Student: What is the starting design, and how does it sit on its target, a MoaD/ThiS family protein from Marispirochaeta aestuarii?

Target: MGDIQVYASLLKWVRDPRTHFNAEDKKSVTDLLKELGIPDDDVAIVMINGKRAHLQSPVCDTDTVKLFPLIGGG

Starting antibody Fv: VH: QVQLVESGGGVVQPGRSLRLSCAASGFTFSNFAMHWVRQAPGKGLEWVAVIWYDGSKKYYTDSVKGRFTISRDNSKNTLYLQMNTLRAEDTAVYYCARNWGEGAPDELYFMAVWGKGTTVTVSS VL: DIQMTQSPSSLSASVGDRVTITCRASQSVNGLLNWYQQKPGKAPKLLIYAADLLASGVPSRFSGSGSGTDFTLTISSLQPEDFATYYCQQGSSPPLTFGGGTKVEIK

Predicted complex (target, then binder):
Amino acid sequence: MGDIQVYASLLKWVRDPRTHFNAEDKKSVTDLLKELGIPDDDVAIVMINGKRAHLQSPVCDTDTVKLFPLIGGG
Amino acid sequence: QVQLVESGGGVVQPGRSLRLSCAASGFTFSNFAMHWVRQAPGKGLEWVAVIWYDGSKKYYTDSVKGRFTISRDNSKNTLYLQMNTLRAEDTAVYYCARNWGEGAPDELYFMAVWGKGTTVTVSS
Amino acid sequence: DIQMTQSPSSLSASVGDRVTITCRASQSVNGLLNWYQQKPGKAPKLLIYAADLLASGVPSRFSGSGSGTDFTLTISSLQPEDFATYYCQQGSSPPLTFGGGTKVEIK
């Protein structure tokens, strides 16, 4: 099973900051967001296996996906 | 409004100790990792230490390990830096900074909110 | 420890010029490179996070790029208020490290 980790203000959308997923053919990070109930517009940084990725990146059952939110001004 | 205010700076002799405080307001302090960053006169920025939101992890730059201790009191919304065995090279403005986001930083550390700094001078 | 080498250490440019500052990491930081602006007597201000994401309220003339070990901050049209020192910072793993800074002076 793949691993999903959710950070910072994205925690408001999920009960558990770490959870698992089963990849199916042609599953993307966007598909994971829909399953988690996280709006695409709230995610600014996607990491897959320690490398910067994007919302359309494909995922598989051996991946670790980390999701970080858009940061406000400052 | 989000605010960080450092205090406790001063002039001390080498070998002495000093404790810095950073008072936080306008946000839920207990949800954020916190940093100390220093800047020697006329020099660049140097990261000093970070403490996770719950105090469970602490990391230090090599030059301060064993001498400085970062700590926090979440009930008082206050970050601390205990500086022991001070050296002349510790002379700097010390900034308190909040990590950008809530929760564990893991592999994404950067400082979106900064205090105004407090000055430490270590001199004979 | 990841060392950050920033260049140039200083530069002078005219209002309207395109300014480029580079930052090189001693090992990959996976695009987790941040840029700060610091004006004299002030605390640093976050400009760019994660190599290319603009912090809120930062003018669009600022942009970041790069991956792996090589990163660039660009100011597309330098303004008088942009004279400052700029620092890159790797935030992928402690100990966190800053570049040596680039002082930008307006002619």
């Amino acid at each position: 099973m793949g691993d999903i980790q959710v950070y910072a203000s994205l925690l408001k959308w999920v009960r558990d900051p770490r959870t698992h997923f089963n990849a199916e053919d042609k599953k993307s990070v966007t598909d994971l967001l829909k399953e988690l109930g996280i709006p695409d517009d709230d995610v600014a940084i996607v990491m897959i296996n320690g490398k910067r990725a994007h919302l359309q990146s494909p995922v598989c059952d051996t991946d670790t996906v980390k999701l970080f939110p858009l940061i406000g001004g400052g | 409004q989000v605010q960080l205010v450092e205090s406790g700076g001063g002039v001390v002799q080498p070998g002495r100790s000093l404790r810095l405080s950073c008072a936080a307001s306008g946000f839920t302090f207990s949800n954020f990792a916190m940093h100390w960053v220093r800047q020697a006169p006329g020099k660049g920025l140097e990261w000093v230490a970070v403490i996770w939101y719950d105090g469970s992890k602490k990391y230090y730059t090599d030059s301060v390990k064993g001498r400085f201790t970062i700590s926090r009191d979440n009930s008082k919304n206050t970050l601390y830096l205990q500086m022991n065995t001070l050296r002349a090279e510790d002379t700097a403005v010390y900034y308190c900074a909040r990590n950008w986001g809530e929760g564990a930083p893991d592999e994404l550390y950067f400082m979106a909110v900064w205090g105004k700094g407090t000055t430490v001078t270590v001199s004979s | 420890d990841i060392q950050m080498t920033q260049s140039p250490s200083s530069l002078s440019a005219s209002v309207g010029d395109r300014v480029t500052i580079t930052c090189r990491a001693s090992q990959s930081v996976n695009g987790l490179l941040n840029w700060y602006q610091q004006k004299p007597g002030k605390a640093p201000k976050l400009l760019i996070y994660a190599a290319d994401l603009l912090a809120s309220g930062v003018p669009s003339r600022f942009s970041g790029s790069g991956s792996g070990t090589d990163f660039t901050l660009t100011i597309s049209s330098l303004q008088p208020e942009d004279f400052a020192t700029y620092y890159c910072q790797q935030g992928s793993s402690p100990p966190l490290t800053f570049g040596g800074g680039t002082k930008v002076e307006i002619k």

Tutor: The structures are predictions, and every binding outcome is computed from their interfaces rather than measured. Numbering is sequential along each chain; H: and L: mark the antibody's heavy and light chains, and unprefixed residues are the target's.

In CDR-H3, H:Trp100, H:Leu108 and H:Phe110 cover a nonpolar patch that includes Ile45, Phe68 and Ile71, while H:Glu107 forms a salt bridge with Lys66. On the light chain, L:Asn30 hydrogen-bonds to the Gly50 backbone, L:Asp52 pairs with Arg52, and L:Tyr49 and L:Ser56 hold the target's C-terminal tail.

Student: What does the opening round, H:G101I, H:A104V and L:D52T, do?

Tutor: It is expected to help, and all three carry forward. In CDR-H3, H:Gly101 only grazes Ala8, whereas isoleucine rests against Ala8 and Phe68, plausibly burying more nonpolar surface. H:Val104 skims Tyr7, as the alanine does. CDR-L2 gives up its salt bridge to Arg52 and H:Asp106 leaves Tyr7, but L:Asn30 and L:Gly31 gain hydrogen bonds with Arg52. No one replacement can take the credit.

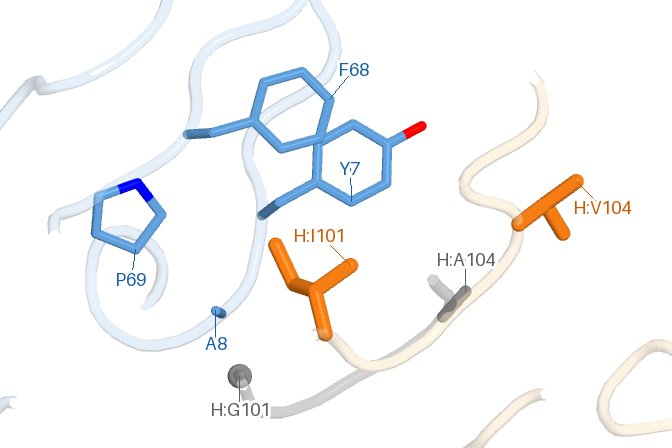
H:G101I and H:A104V near Tyr7, Ala8, Phe68 and Pro69, with old side chains gray, new ones orange and target residues blue. Throughout, dashed lines are the polar contacts of just the one model drawn; the text follows the consensus of the predictions, so the two can differ.

Student: And H:E102A with L:A50V and L:L53A?

Tutor: They are expected to hurt badly. In the best design so far, H:Glu102 just brushes Tyr7, while in CDR-L2 L:Ala50 lies against Ile45, and L:Leu53 against Ala44 and Ile45. The variant has no reliable placement. Valine may crowd one spot while alanine leaves a gap at the other.

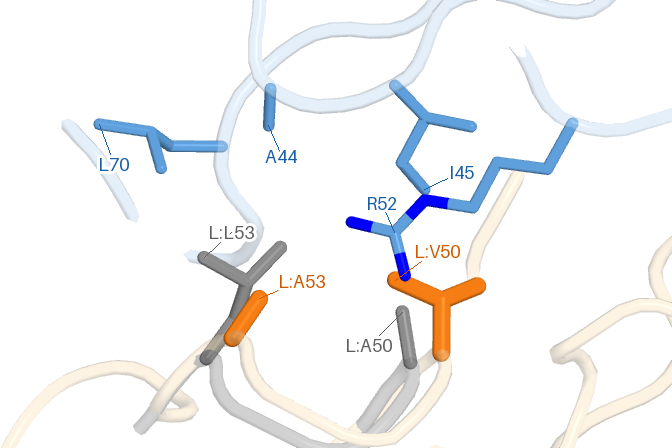
L:A50V and L:L53A beside Ala44, Ile45, Arg52 and Leu70.

Student: How about H:W100L, H:E107D and L:N30Y?

Tutor: This trio is expected to hurt greatly, and leaves the pose uncertain. Leucine offers less surface than the tryptophan covering Ile45, Phe68 and Ile71. Aspartate keeps the charge but may fall short of Lys66. In CDR-L1, tyrosine removes the amide that bonds to the Gly50 and Arg52 backbone. Any of these could be responsible.

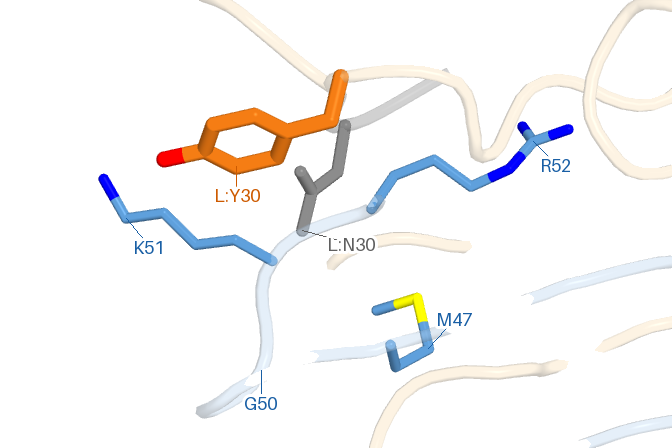
L:N30Y laid onto the earlier design's pose, near Met47, Gly50, Lys51 and Arg52.

Student: What comes of H:I101F, L:G31I and L:L53Q?

Tutor: Expect them to hurt severely. No dependable complex emerges, so we can only infer why. Phenylalanine may not fit where H:Ile101 meets Ala8 and Phe68, a branched side chain could disturb the backbone bond from L:Gly31 to Arg52, and glutamine brings polarity to Ala44 and Ile45.

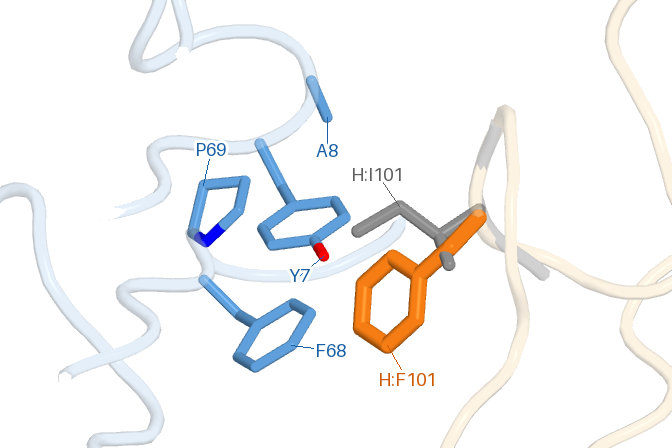
H:I101F laid onto the earlier design's pose, near Tyr7, Ala8, Phe68 and Pro69.

Student: What about L:L32W alone?

Tutor: It is expected to hurt. This CDR-L1 leucine hardly reaches Met47, while tryptophan presses against Ile45, Met47 and Arg52. Added contact need not mean a better fit: the large ring may strain the surrounding packing.

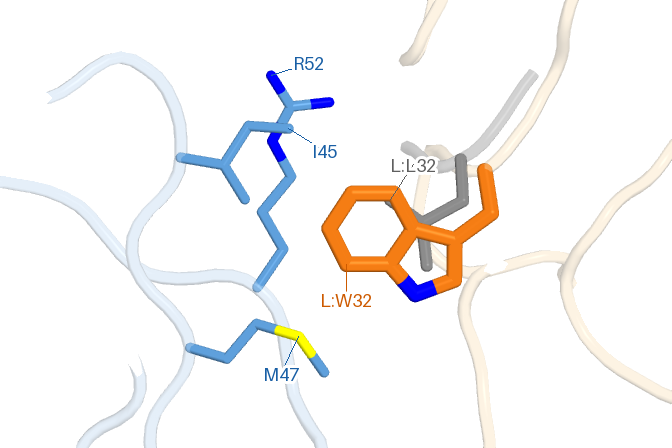
L:L32W with Ile45, Met47 and Arg52.

Student: How does a round with H:N99H and L:S92N fare?

Tutor: The pair is expected to help and joins the best design so far. Neither position, in CDR-H3 and CDR-L3 respectively, touches the target consistently before or after. Elsewhere, H:Ile101 gains Pro69 and H:Glu107 loses Met47. The loops may settle differently, but the contacts offer no clear explanation.

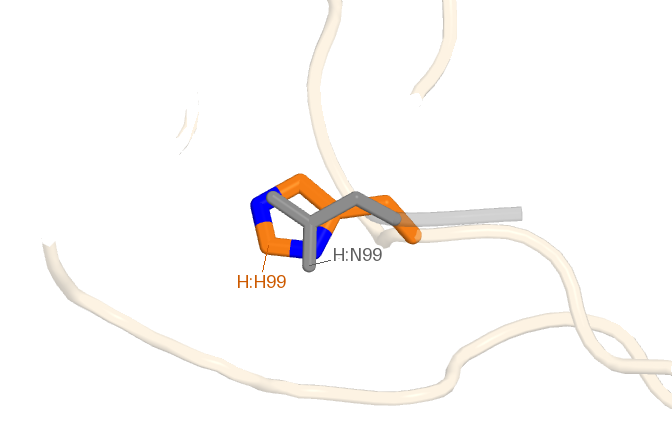
H:N99H, with no target residue close enough to draw.

Student: Then H:E107M, H:L108I and L:N30W?

Tutor: Together they are expected to hurt a great deal, with no trustworthy pose. Methionine cannot keep the salt bridge to Lys66. Isoleucine reshapes the side chain lying on Ile45, Met47 and Phe68, and tryptophan is unlikely to reproduce the asparagine's bonds to the Gly50 and Arg52 backbone.

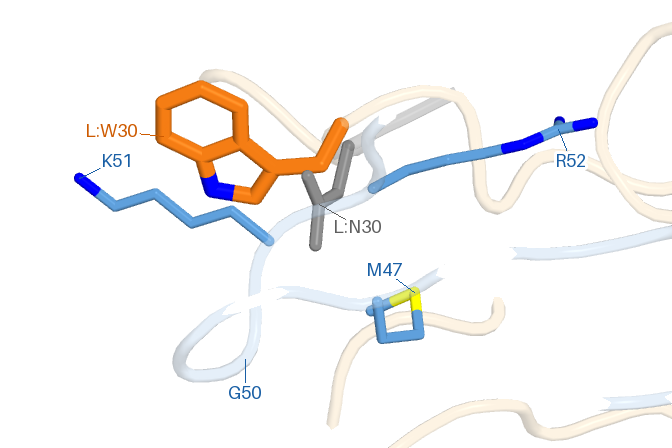
L:N30W near Met47, Gly50, Lys51 and Arg52.

Student: What happens with H:L108Y and L:G31R?

Tutor: These are expected to hurt badly, and the model cannot place the antibody with confidence. Tyrosine may bury a hydroxyl where leucine meets Ile45, Met47 and Phe68. Arginine puts bulk and positive charge where glycine bonds to Arg52, itself positive. Either could account for it.

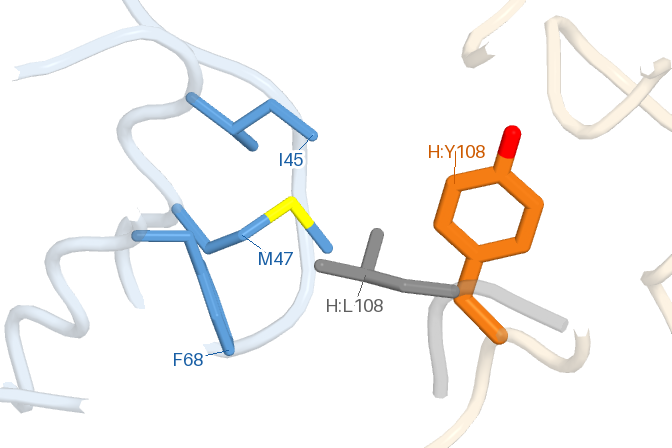
H:L108Y beside Ile45, Met47 and Phe68.

Student: And H:I101V, H:E107Y and L:N30E?

Tutor: The combination is expected to hurt heavily, leaving the binding geometry unresolved. Valine trims the side chain touching Ala8, Phe68 and Pro69, and tyrosine removes the charge facing Lys66. Glutamate might seem suited to Lys51 and Arg52, but L:Asn30 bonds to backbone there, and a carboxylate cannot donate hydrogen bonds as an amide can.

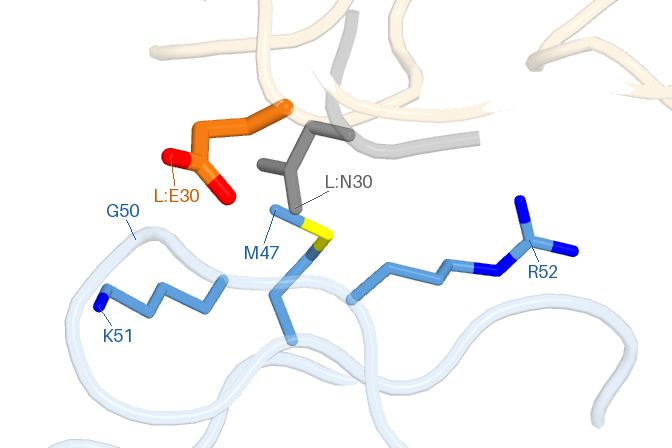
L:N30E near Met47, Gly50, Lys51 and Arg52.

Student: What if H:E107Y comes with H:F110M and L:Y49L?

Tutor: That is also expected to hurt greatly; no convincing pose remains. Besides the salt bridge, two rings go: H:Phe110 against Ile45, and the framework's L:Tyr49 against Ile45 and Ile71. Leucine also lacks a hydroxyl to bond with the Ile71 backbone. Their separate costs are unknown.

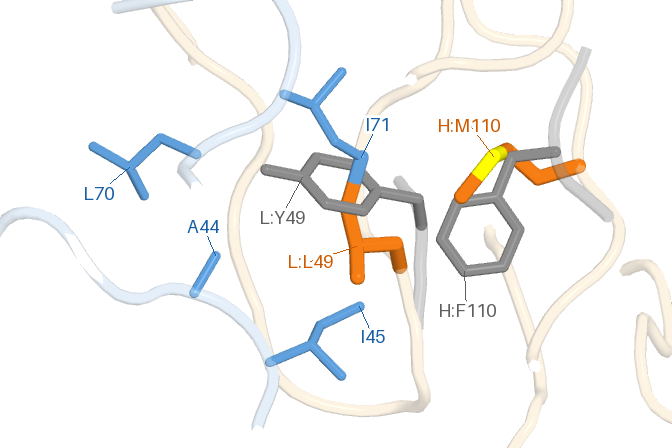
L:Y49L and H:F110M around Ala44, Ile45, Leu70 and Ile71.

Student: What does L:L96A do?

Tutor: It is expected to help, so it is kept. Neither leucine nor alanine at this CDR-L3 position makes lasting contact with the target. The smaller side chain might give neighbouring loops room, though the contacts don't show a cause.

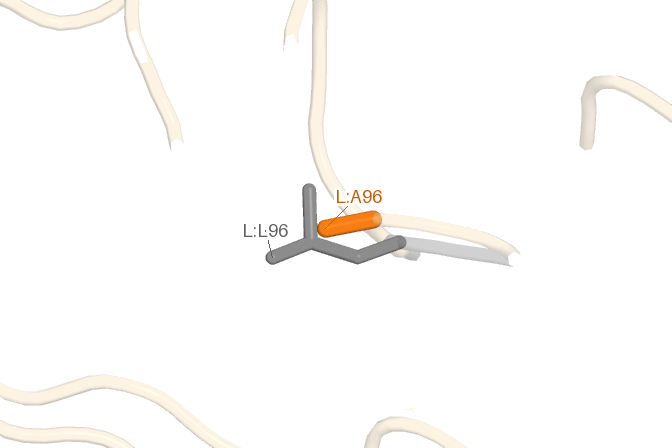
L:L96A, with no target residue within drawing range.

Student: And H:G103F?

Tutor: It is expected to make little difference and is not retained. The glycine in CDR-H3 has no steady partner; phenylalanine only grazes Tyr7, which H:Pro105 now meets too. The ring probably stays too exposed to contribute.

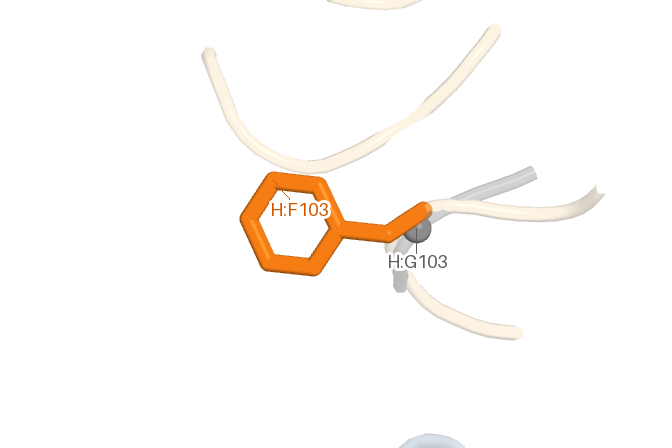
H:G103F, with no target residue near enough to show.

Student: How do H:I101M, H:P105L and L:L32F compare?

Tutor: They are expected to hurt. Methionine keeps Phe68 but trades Ala8 for Tyr7, and H:Leu105 loses the proline's contact with Phe68. L:Phe32 reaches Ile45, Met47 and Arg52, where leucine only skims the latter two. That echoes the tryptophan and suggests a ring is unwelcome here, though this round cannot isolate it.

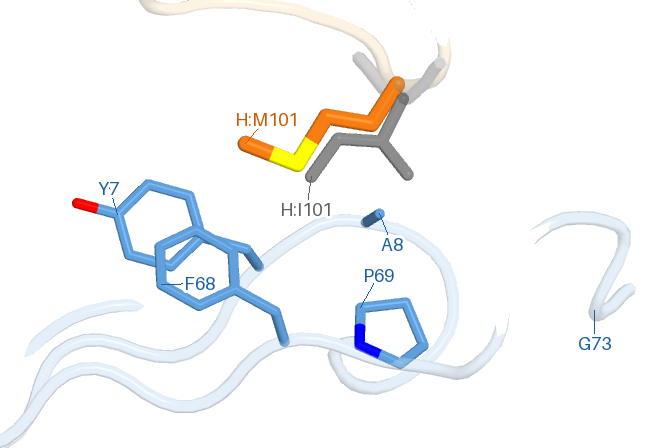
H:I101M near Tyr7, Ala8, Phe68, Pro69 and Gly73.

Student: What about H:W100P, H:P105L and H:L108F?

Tutor: This set is expected to help and becomes the best design so far. Tryptophan covers Ile45, Phe68 and Ile71, but proline keeps only Ile71, and H:Leu105 again lets go of Phe68. However, H:Phe108 spans Ile45 and Phe68, where leucine by now touches just Phe68. H:Ile101 gains Ile71, H:Glu102 gains Ala8 and H:Val104 gains Phe68. The loop seems to repack as a unit, with the new ring perhaps taking over part of the tryptophan's role.

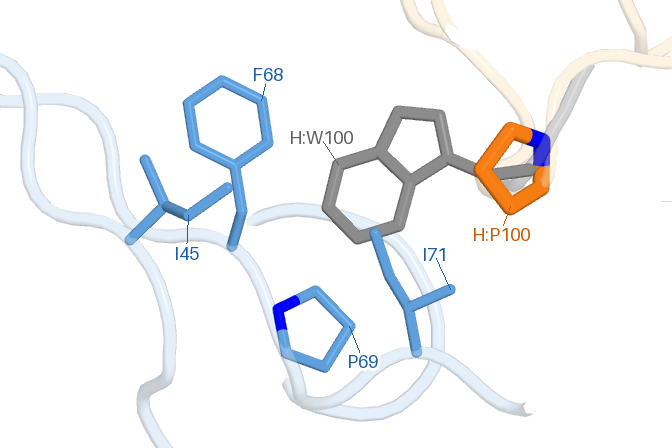
H:W100P with Ile45, Phe68, Pro69 and Ile71.

Student: Then H:F108D by itself?

Tutor: On its own it is expected to hurt severely, and the pose becomes unreliable. A ring lying on Ile45 and Phe68 gives way to a short, charged group, which probably both uncovers the patch and is costly to bury.

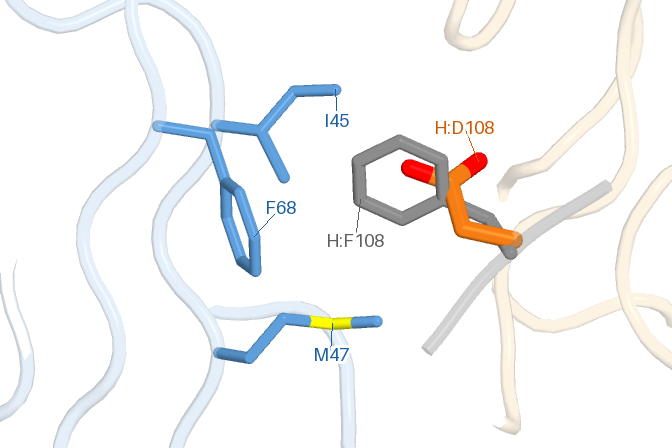
H:F108D laid onto the earlier design's pose, near Ile45, Met47 and Phe68.

Student: What is the effect of L:A50Y?

Tutor: This replacement is expected to hurt badly. Alanine sits against Ile45 while its backbone bonds to Arg52; with tyrosine, no credible arrangement appears. The likely reason is lack of room, which would fit the earlier valine result too.

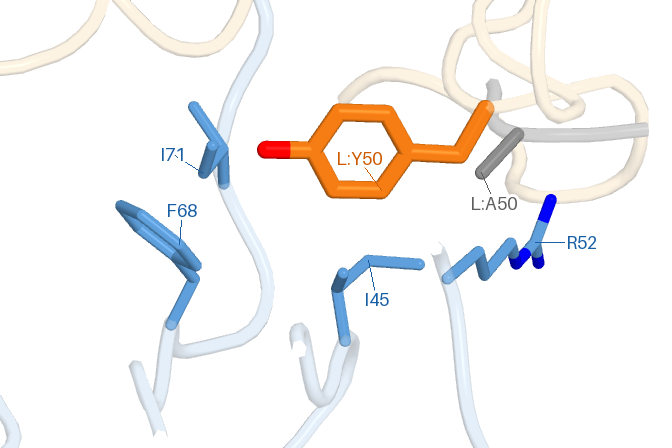
L:A50Y among Ile45, Arg52, Phe68 and Ile71.

Student: And L:N30E, L:A50M and L:S56T?

Tutor: They are expected to hurt greatly, again without a secure pose. Glutamate removes the amide facing the Gly50 and Arg52 backbone, and methionine enlarges the alanine against Ile45. In CDR-L2, L:Ser56 lies on Gly72 and pairs backbone to backbone with Ile71 and Gly73; threonine's extra methyl might disturb that, but its own effect is unknown.

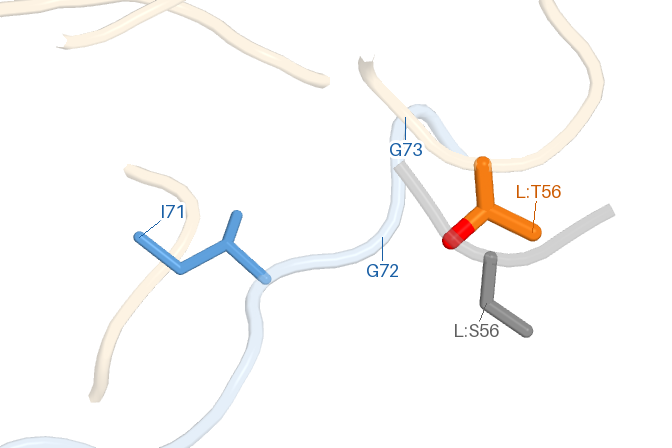
L:S56T beside Ile71, Gly72 and Gly73.

Student: Which design comes out best overall?

Tutor: The one carrying H:N99H, H:W100P, H:G101I, H:A104V, H:P105L, H:L108F, L:D52T, L:S92N and L:L96A. It is predicted to bind far better than the start, although its modelled interface is only moderately confident.

Final design: VH: QVQLVESGGGVVQPGRSLRLSCAASGFTFSNFAMHWVRQAPGKGLEWVAVIWYDGSKKYYTDSVKGRFTISRDNSKNTLYLQMNTLRAEDTAVYYCARHPIEGVLDEFYFMAVWGKGTTVTVSS VL: DIQMTQSPSSLSASVGDRVTITCRASQSVNGLLNWYQQKPGKAPKLLIYAATLLASGVPSRFSGSGSGTDFTLTISSLQPEDFATYYCQQGNSPPATFGGGTKVEIK

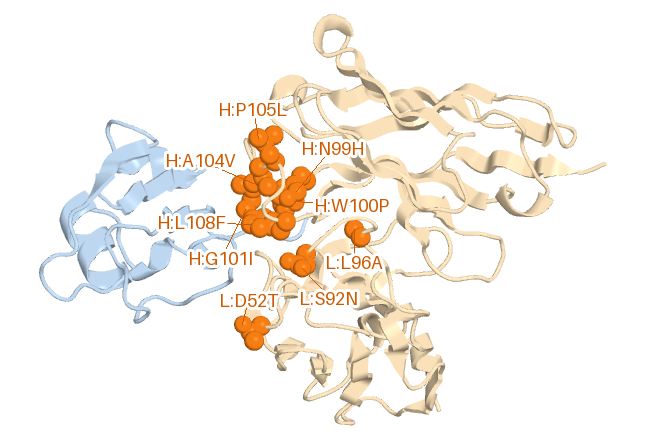
The whole final complex, with the target pale blue, the binder pale orange and side chains that differ from the start as orange spheres.

Student: So what does this target want from a binder?

Tutor: The predictions favor nonpolar cover over Ile45, Phe68 and Ile71. H:Phe108 and H:Ile101 provide it, supported by H:Pro100, H:Val104, H:Phe110 and L:Tyr49, with L:Leu53 on Ala44. They also favor a small residue at L:50 and leucine over a ring at L:32.

Around that core, they favor keeping H:Glu107 opposite Lys66, L:Asn30 and L:Gly31 along the Gly50 to Arg52 loop, and L:Ser56 beside the tail. That evidence is weaker, since those positions change only in groups. Positions away from the target, such as L:96, can matter too.

The clearest things to avoid are aspartate at H:108, tyrosine at L:50 and tryptophan at L:32, which suggests keeping charge off the nonpolar patch and bulk away from where the light chain meets Ile45 and Arg52.